Student: The target is a leucine-rich repeat-containing N-terminal plant-type domain-containing protein from Selaginella moellendorffii, with this sequence: MSRIDGYSLKDAQALVAFRATVWYDPLNIFASWHVTGVVGEHACNFKGVECDRNLYRIKYVDISGCQLRGIVPAVLGNITLAWGFNLSNNEFMGPIPRGFGRMPNLKYLDLSNNLLTGKEHLQHADLTISWQEACLPMLVGCVT

The starting design is a 63-residue minibinder: VSRNDLIRQAKARYPDKDVTVIIYNTRDGDYAVLLRSLRRRDTWRVFIFDREGRLLSEREVPA

Backbone model:
């Protein structure tokens, strides 16, 4: 049975928050990323967004190769039914955000070919604490 | 050099087929491909590939 409550709106609001952290969108892909905050609104007509047909919940976002400049925010982790994000081949900068590792359905996250800081720069962030870079848990294999 | 090829190589070395894949570039410009079982969620298997697609290292860290 499909849900008609506010979860589809919350998904859309997370994407609108993402749009707010992107300051250069030369292909105008975010033109469709709008909601007014009314319960029942969804993001399924947002460019690059694919939804579950029954729940109108976001499952996949592909905005790769769009020359975007901005930050990838942790709020994307609130899109709890998403199975994938392809954000590759842009000019996103800043840290790899926390929250993706706790998403229950996430199967694919592509952040390659951006200007993101490496995991080493964020070793003290929650992401580093959760799985630490490849070096630390195996004292023999990293900084020795 | 293809991201799909790197993911395929990593998955061939990982016993569970139902996984989360995270891929990003390290500070040195290499590719990091991280795999974690969707069921167990206990560890990340971390594969580092250079720009030519050669496997440089493979480690396992807590999730």
């Amino acid at each position: 049975m499909s849900r008609i409550d506010g979860y589809s709106l919350k998904d859309a609001q997370a994407l609108v928050a993402f749009r707010a952290t992107v300051w250069y969108d030369p292909l105008n892909i975010f033109a469709s990323w709008h909601v007014t905050g009314v319960v029942g609104e969804h993001a399924c007509n947002f460019k690059g967004v694919e939804c579950d047909r029954n729940l109108y919940r976001i499952k996949y976002v592909d905005i790769s190769g769009c020359q975007l400049r901005g930050i990838v925010p942790a709020v994307l982790g609130n899109i709890t039914l998403a199975w994938g994000f392809n954000l590759s081949n842009n000019e996103f900068m800043g840290p790899i955000p926390r929250g993706f590792g706790r998403m229950p359905n996430l199967k694919y996250l592509d952040l390659s070919n951006n200007l993101l800081t490496g995991k080493e720069h964020l070793q003290h962030a929650d992401l580093t604490i959760s799985w630490q870079e490849a070096c630390l848990p195996m004292l023999v294999g990293c900084v020795t | 050099v293809s991201r799909n090829d790197l993911i395929r190589q990593a998955k061939a070395r990982y016993p569970d087929k139902d996984v989360t894949v995270i891929i990003y570039n390290t500070r040195d410009g290499d590719y990091a491909v991280l795999l974690r079982s969707l069921r167990r969620r206990d560890t990340w298997r971390v594969f580092i590939f250079d720009r030519e697609g050669r496997l440089l290292s493979e480690r396992e860290v807590p999730a």

How does it sit?

Tutor: Its first strand pairs with a target strand, backbone to backbone: binder V21 with target K107 and L109, and binder I23 with target L109, L111 and S112. From the binder's helix, R3 forms a salt bridge to target D110. Every residue we discuss numbered above 63 is the target's. Structures and outcomes alike are computed, with no assay behind them.

Student: The first trial is V19P. In its loop, V19 only grazes target K107.

Tutor: It ranks better and becomes the incumbent. Proline also just grazes K107, but the pose shifts: binder D18 gains a salt bridge and a backbone hydrogen bond to that lysine, and T20 rests against it. Proline may stiffen the loop in a shape that presents these neighbours well.

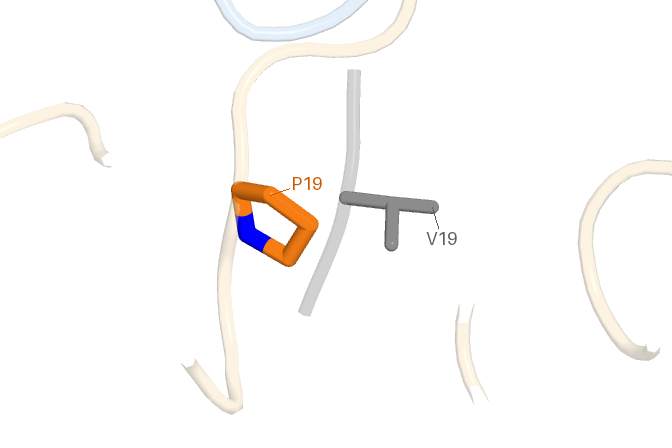
V19P, with no target residue near enough to draw; close-ups show old side chains in gray, new ones in orange and target residues in blue. These views use one predicted model apiece and draw its polar contacts as dashes; some don't hold up in repeat predictions, and the text doesn't count them.

Student: What about R3H with A63L? R3 now has a hydrogen bond to S112 besides its salt bridge, and the terminal A63 brushes H124.

Tutor: The pair ranks far worse, and the binder cannot be placed reliably. Losing the salt bridge could matter, but this trial cannot separate the changes.

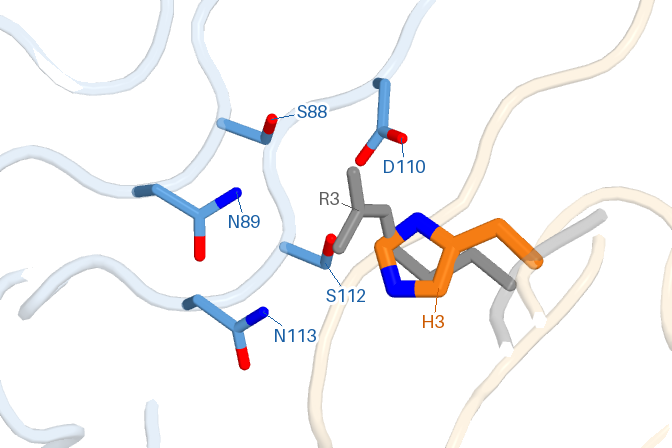
R3H near target D110, S112 and N113.

Student: And R3S, replacing that same arginine at D110 and S112?

Tutor: This is predicted to boost binding, so it is kept. Serine hydrogen-bonds to both residues. The pose shifts, bringing binder I7 against Y108, while I22 loses a contact with L122 and R36 its bond to the G101 backbone. The salt bridge is dispensable, and a short side chain may let the helix settle closer.

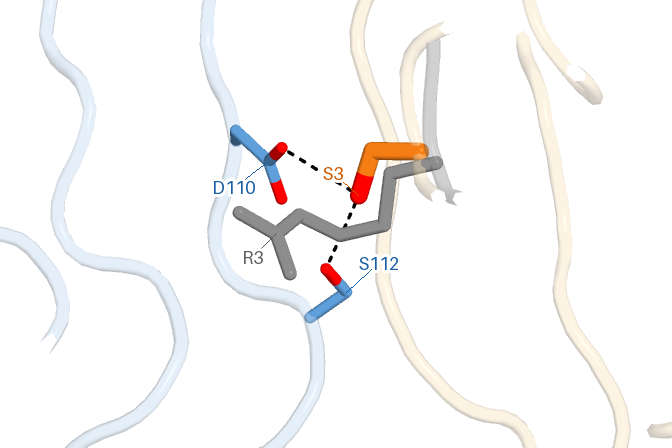
R3S with target D110 and S112, the old binder overlaid on the new pose.

Student: I48V alters the third strand, where I48 has no lasting target contact.

Tutor: The ranking is about level, and the incumbent stays. The pose shifts, but valine makes no lasting contact either, so the missing methyl group probably matters little.

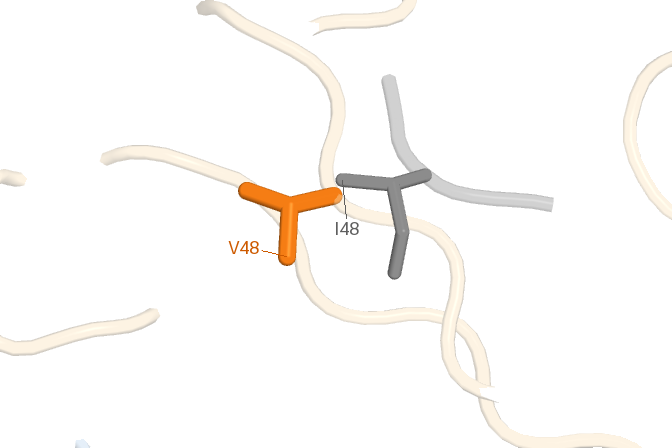
I48V, with no target residue near enough to draw.

Student: Next are V21L and N25S, both in the first strand. V21 pairs with K107 and L109; N25 lies against S112 and bonds to the N113 backbone.

Tutor: Together they rank far worse. In a shifted pose both positions keep their contacts, and leucine adds one with Y108, so the contacts don't explain the drop.

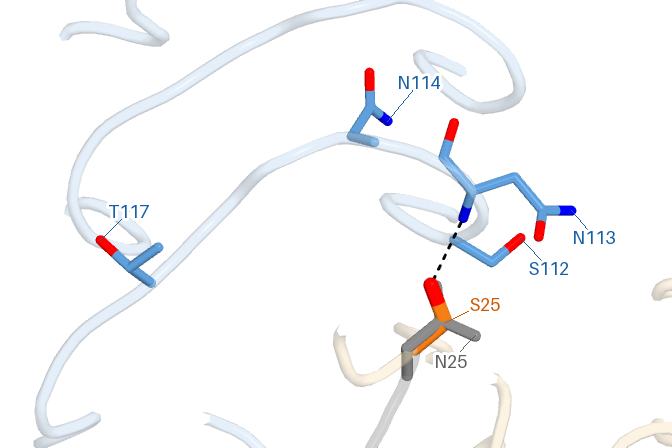
N25S beside target S112, N113 and N114.

Student: What does V21L do alone, at that pairing with K107 and L109?

Tutor: It is predicted to diminish binding sharply, leaving no dependable pose. It could therefore account for the previous result without N25S. Valine branches at its beta carbon, which favors strand geometry; leucine lacks that branch and reaches farther.

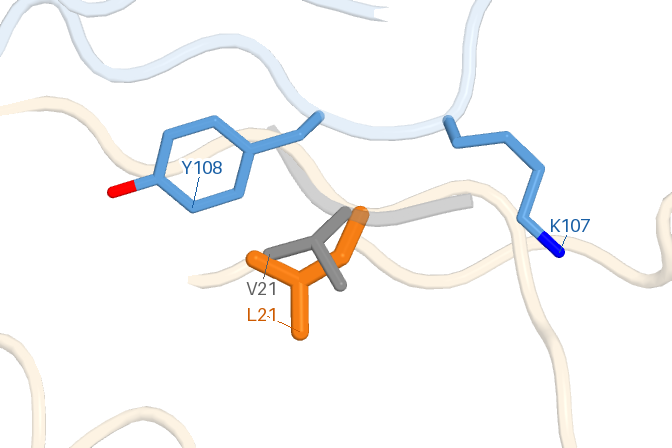
V21L overlaid on the earlier pose, near target K107 and Y108.

Student: Now Y24I with Y31N. Y24 lies against I96 and W131. Y31, in the second strand, rests on S112 and N113 and hydrogen-bonds to N113.

Tutor: They rank far worse. The binder adopts a different pose, with I24 against L111 and N31 only skimming S112 and N113. Asparagine may be too short to replace tyrosine there, though either change could be responsible.

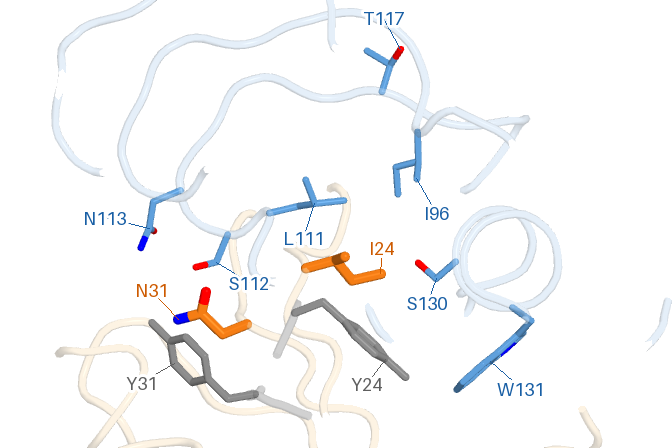
Y24I and Y31N among target I96, L111, S112, N113 and W131.

Student: How does S3H fare, replacing the serine that bonds to D110 and S112?

Tutor: It ranks far worse, even though histidine keeps those bonds and reaches N113 too, in a shifted pose. Extra hydrogen bonds are no guarantee. Perhaps a rigid ring fits poorly where small serine or flexible arginine can be accommodated.

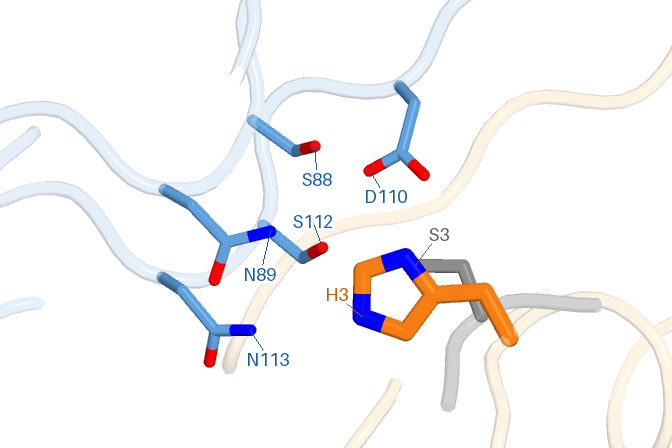
S3H beside target D110, S112 and N113.

Student: I22L swaps one isomer for another in the first strand, against L109.

Tutor: Predicted binding diminishes greatly. Leucine still touches L109, but the pose shifts, binder T20 loses its bond to the L106 backbone, and Y24 leaves I96 and W131. As at position 21, beta branching may help hold the strand in place.

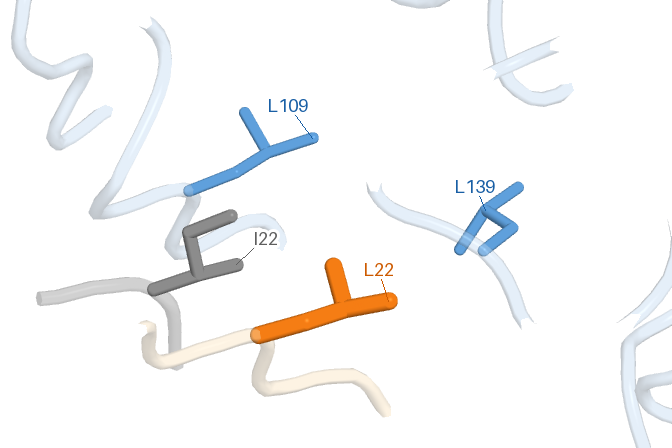
I22L with target L109 and L139.

Student: What about V21M, again where valine pairs with K107 and L109?

Tutor: Methionine ranks far worse, and its placement is uncertain. Both longer side chains tried here fare poorly, suggesting a need for something compact and suited to a strand.

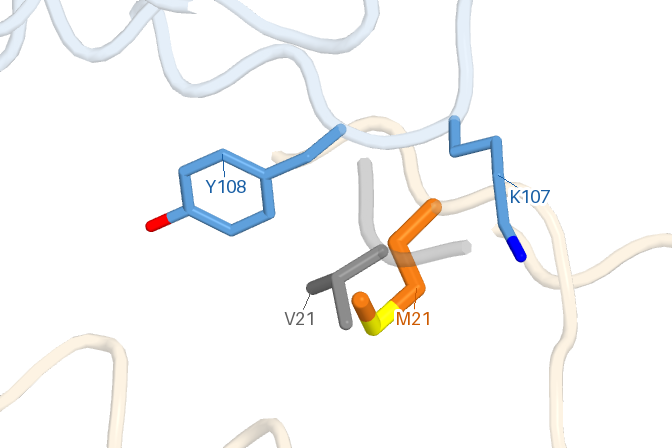
V21M near target K107 and Y108.

Student: Y24H puts another ring in place of the tyrosine touching I96 and W131.

Tutor: A large loss of binding is predicted, with no reliable pose to inspect. Histidine's polar ring may be a poor match for these nonpolar neighbours.

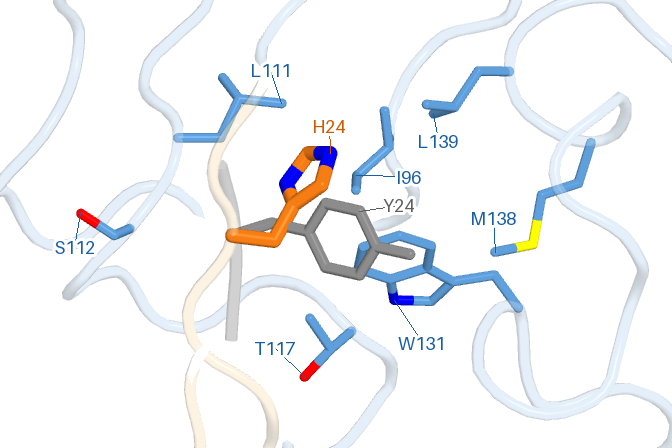
Y24H overlaid on the earlier pose, near target I96, L111, W131 and L139.

Student: Then I22Q with R27V? I22 sits against L109, and R27, in a loop, lightly touches K119 and E133.

Tutor: This variant ranks far worse and docks differently. Q22 only brushes G94, P95 and T117, while V27 lies against E91 with a backbone hydrogen bond. Glutamine plausibly suits L109 poorly, but its effect isn't isolated.

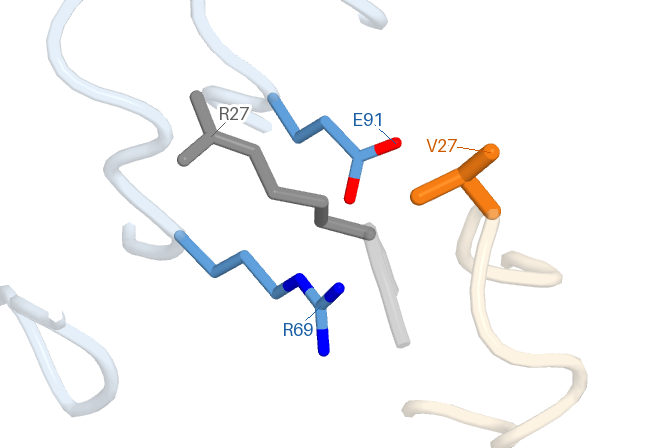
R27V near target R69 and E91, the old binder overlaid on the new pose.

Student: Consider Y31H with R41M. Y31 contacts S112 and N113, while the loop residue R41 grazes P104.

Tutor: The result ranks far worse, with no trustworthy placement. Y31 has the more substantial contacts, which makes its loss the likelier cause, though that is only an inference.

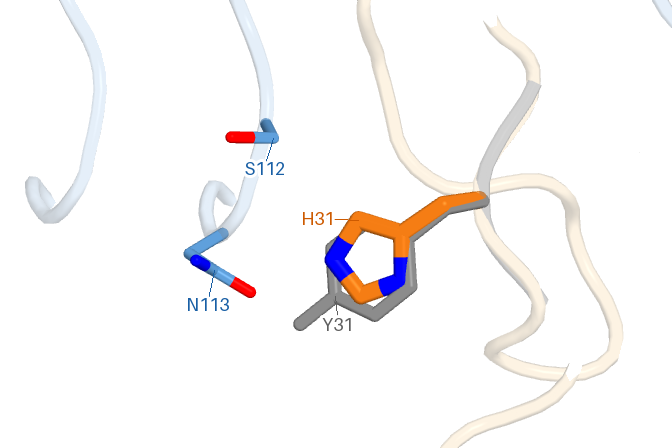
Y31H overlaid on the earlier pose, beside target S112 and N113.

Student: N25K changes the asparagine that lies on S112 and bonds to the N113 backbone.

Tutor: Lysine is predicted to diminish binding severely, and no convincing pose emerges. A long, charged side chain may not fit where a short amide meets the target's backbone.

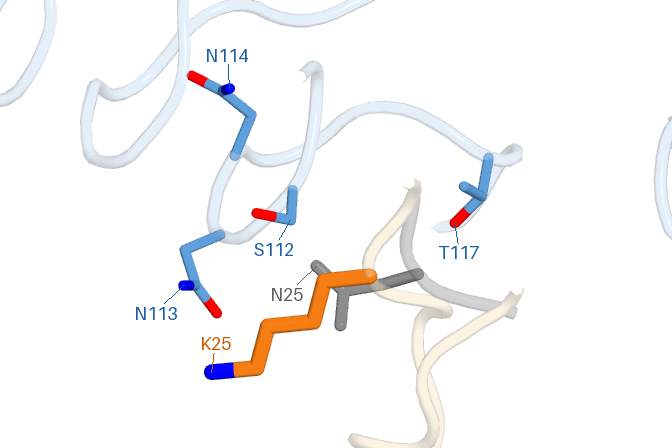
N25K overlaid on the earlier pose, near target S112, N113 and N114.

Student: And S3Y with P62L? S3 bonds to D110 and S112; P62, in the fourth strand, has no stable contact.

Tutor: They rank far worse, leaving the pose unresolved. That fits the idea that position 3 tolerates rings poorly, although P62L could contribute.

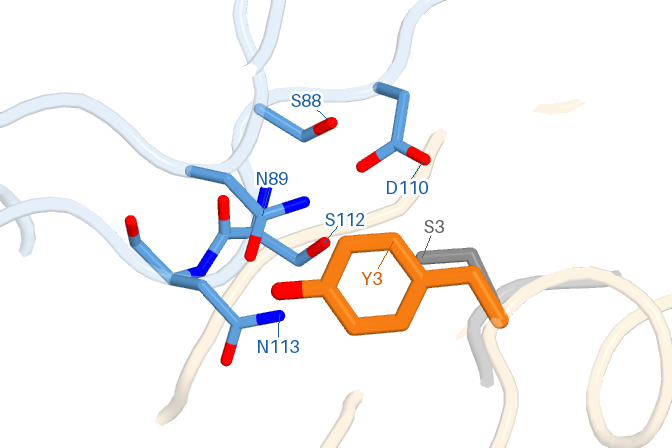
S3Y overlaid on the earlier pose, near target D110, S112 and N113.

Student: What of Y24F with Y31N? The tyrosines again start at I96 and W131, and at S112 and N113, respectively.

Tutor: This combination also ranks far worse. The pose shifts, F24 meets L111 and L122, and N31 has no steady hold. Every variant lacking Y31 has done poorly, but each carried another change as well.

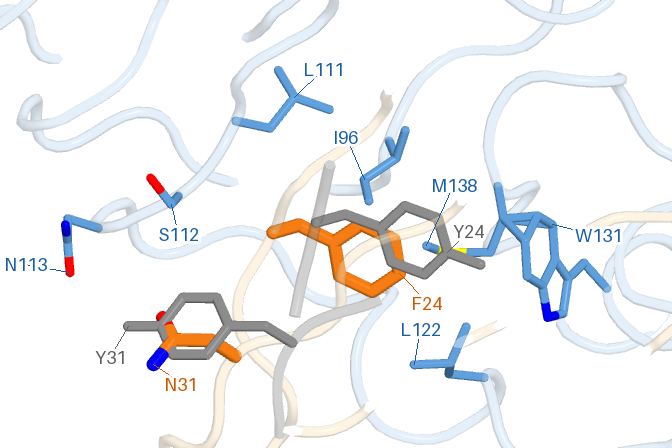
Y24F and Y31N among target L111, S112, N113, L122 and W131.

Student: Now I23V with Y24A. I23 pairs with L109 and L111 and rests on D110; Y24 touches I96 and W131.

Tutor: The pair ranks better and becomes the incumbent. V23 keeps the same contacts, and A24 meets L139. As the pose shifts, T20 loses its bond to L106, but binder N25 pairs backbones with V140, and R27 pairs with M138 and bonds to the P137 backbone. Removing the bulky ring may let this stretch of target close against the strand, though neither change is tested alone.

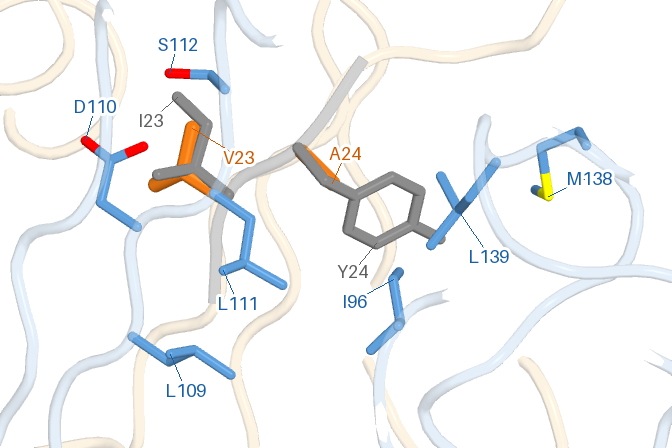
I23V and Y24A with target L109, D110, L111, M138 and L139.

Student: What about V23I with R27A? V23 pairs with L109 and L111 and touches D110. R27 now pairs with and lies against M138, and bonds to the backbones of P137 and C142.

Tutor: It ranks worse. I23 keeps valine's contacts, but A27 has no lasting ones. In the shifted pose, N25 loses its pairing with V140 and binder V61 leaves L136. Arginine may anchor this part of the target, although restoring isoleucine could also play a part.

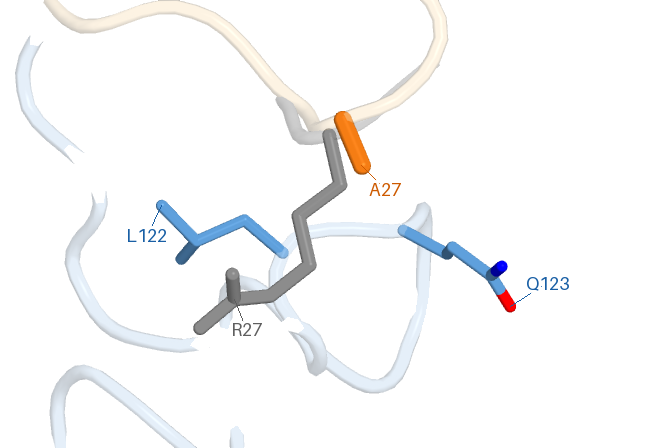
R27A near target L122 and Q123, the old binder overlaid on the new pose.

Student: Which design is best overall?

Tutor: The one carrying R3S, V19P, I23V and Y24A, which ranks far better than the start and has a confidently predicted interface: VSSNDLIRQAKARYPDKDPTVIVANTRDGDYAVLLRSLRRRDTWRVFIFDREGRLLSEREVPA

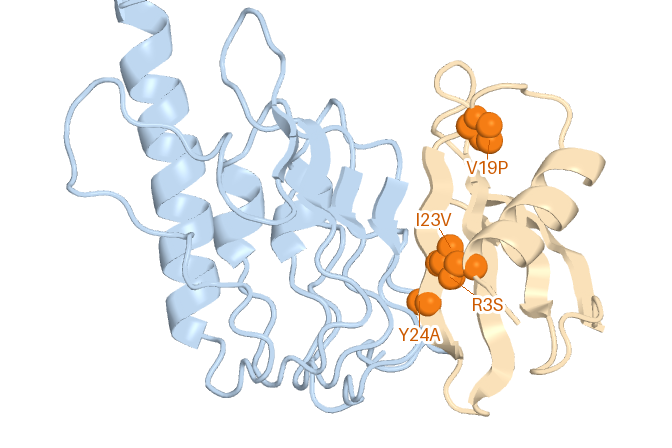
The final complex, with the target pale blue, the binder pale orange and side chains that differ from the start as orange spheres.

Student: So what does this target want from a binder?

Tutor: The predictions favor a strand that pairs with target K107, L109 and L111, with beta-branched side chains: V21 against Y108, I22 against L109 and V23 against D110. Ahead of it, they favor proline at 19, with acidic D18 meeting K107. In the helix they favor a small hydrogen-bonding serine at 3, facing D110 and S112.

Farther along, the favored design has a small A24 against L139, a short polar N25 linking N113 and V140, R27 bonding to the backbone around M138, and Y31 at S112 and N113. The evidence for A24, R27 and Y31 comes from paired changes. Nonpolar binder residues L34, W44, V46 and V61 cover target A134 and L136, though no trial varies them.

The predictions argue against rings at 3, leucine or methionine at 21, leucine at 22, histidine at 24 and lysine at 25, even where a replacement looks conservative or adds a contact.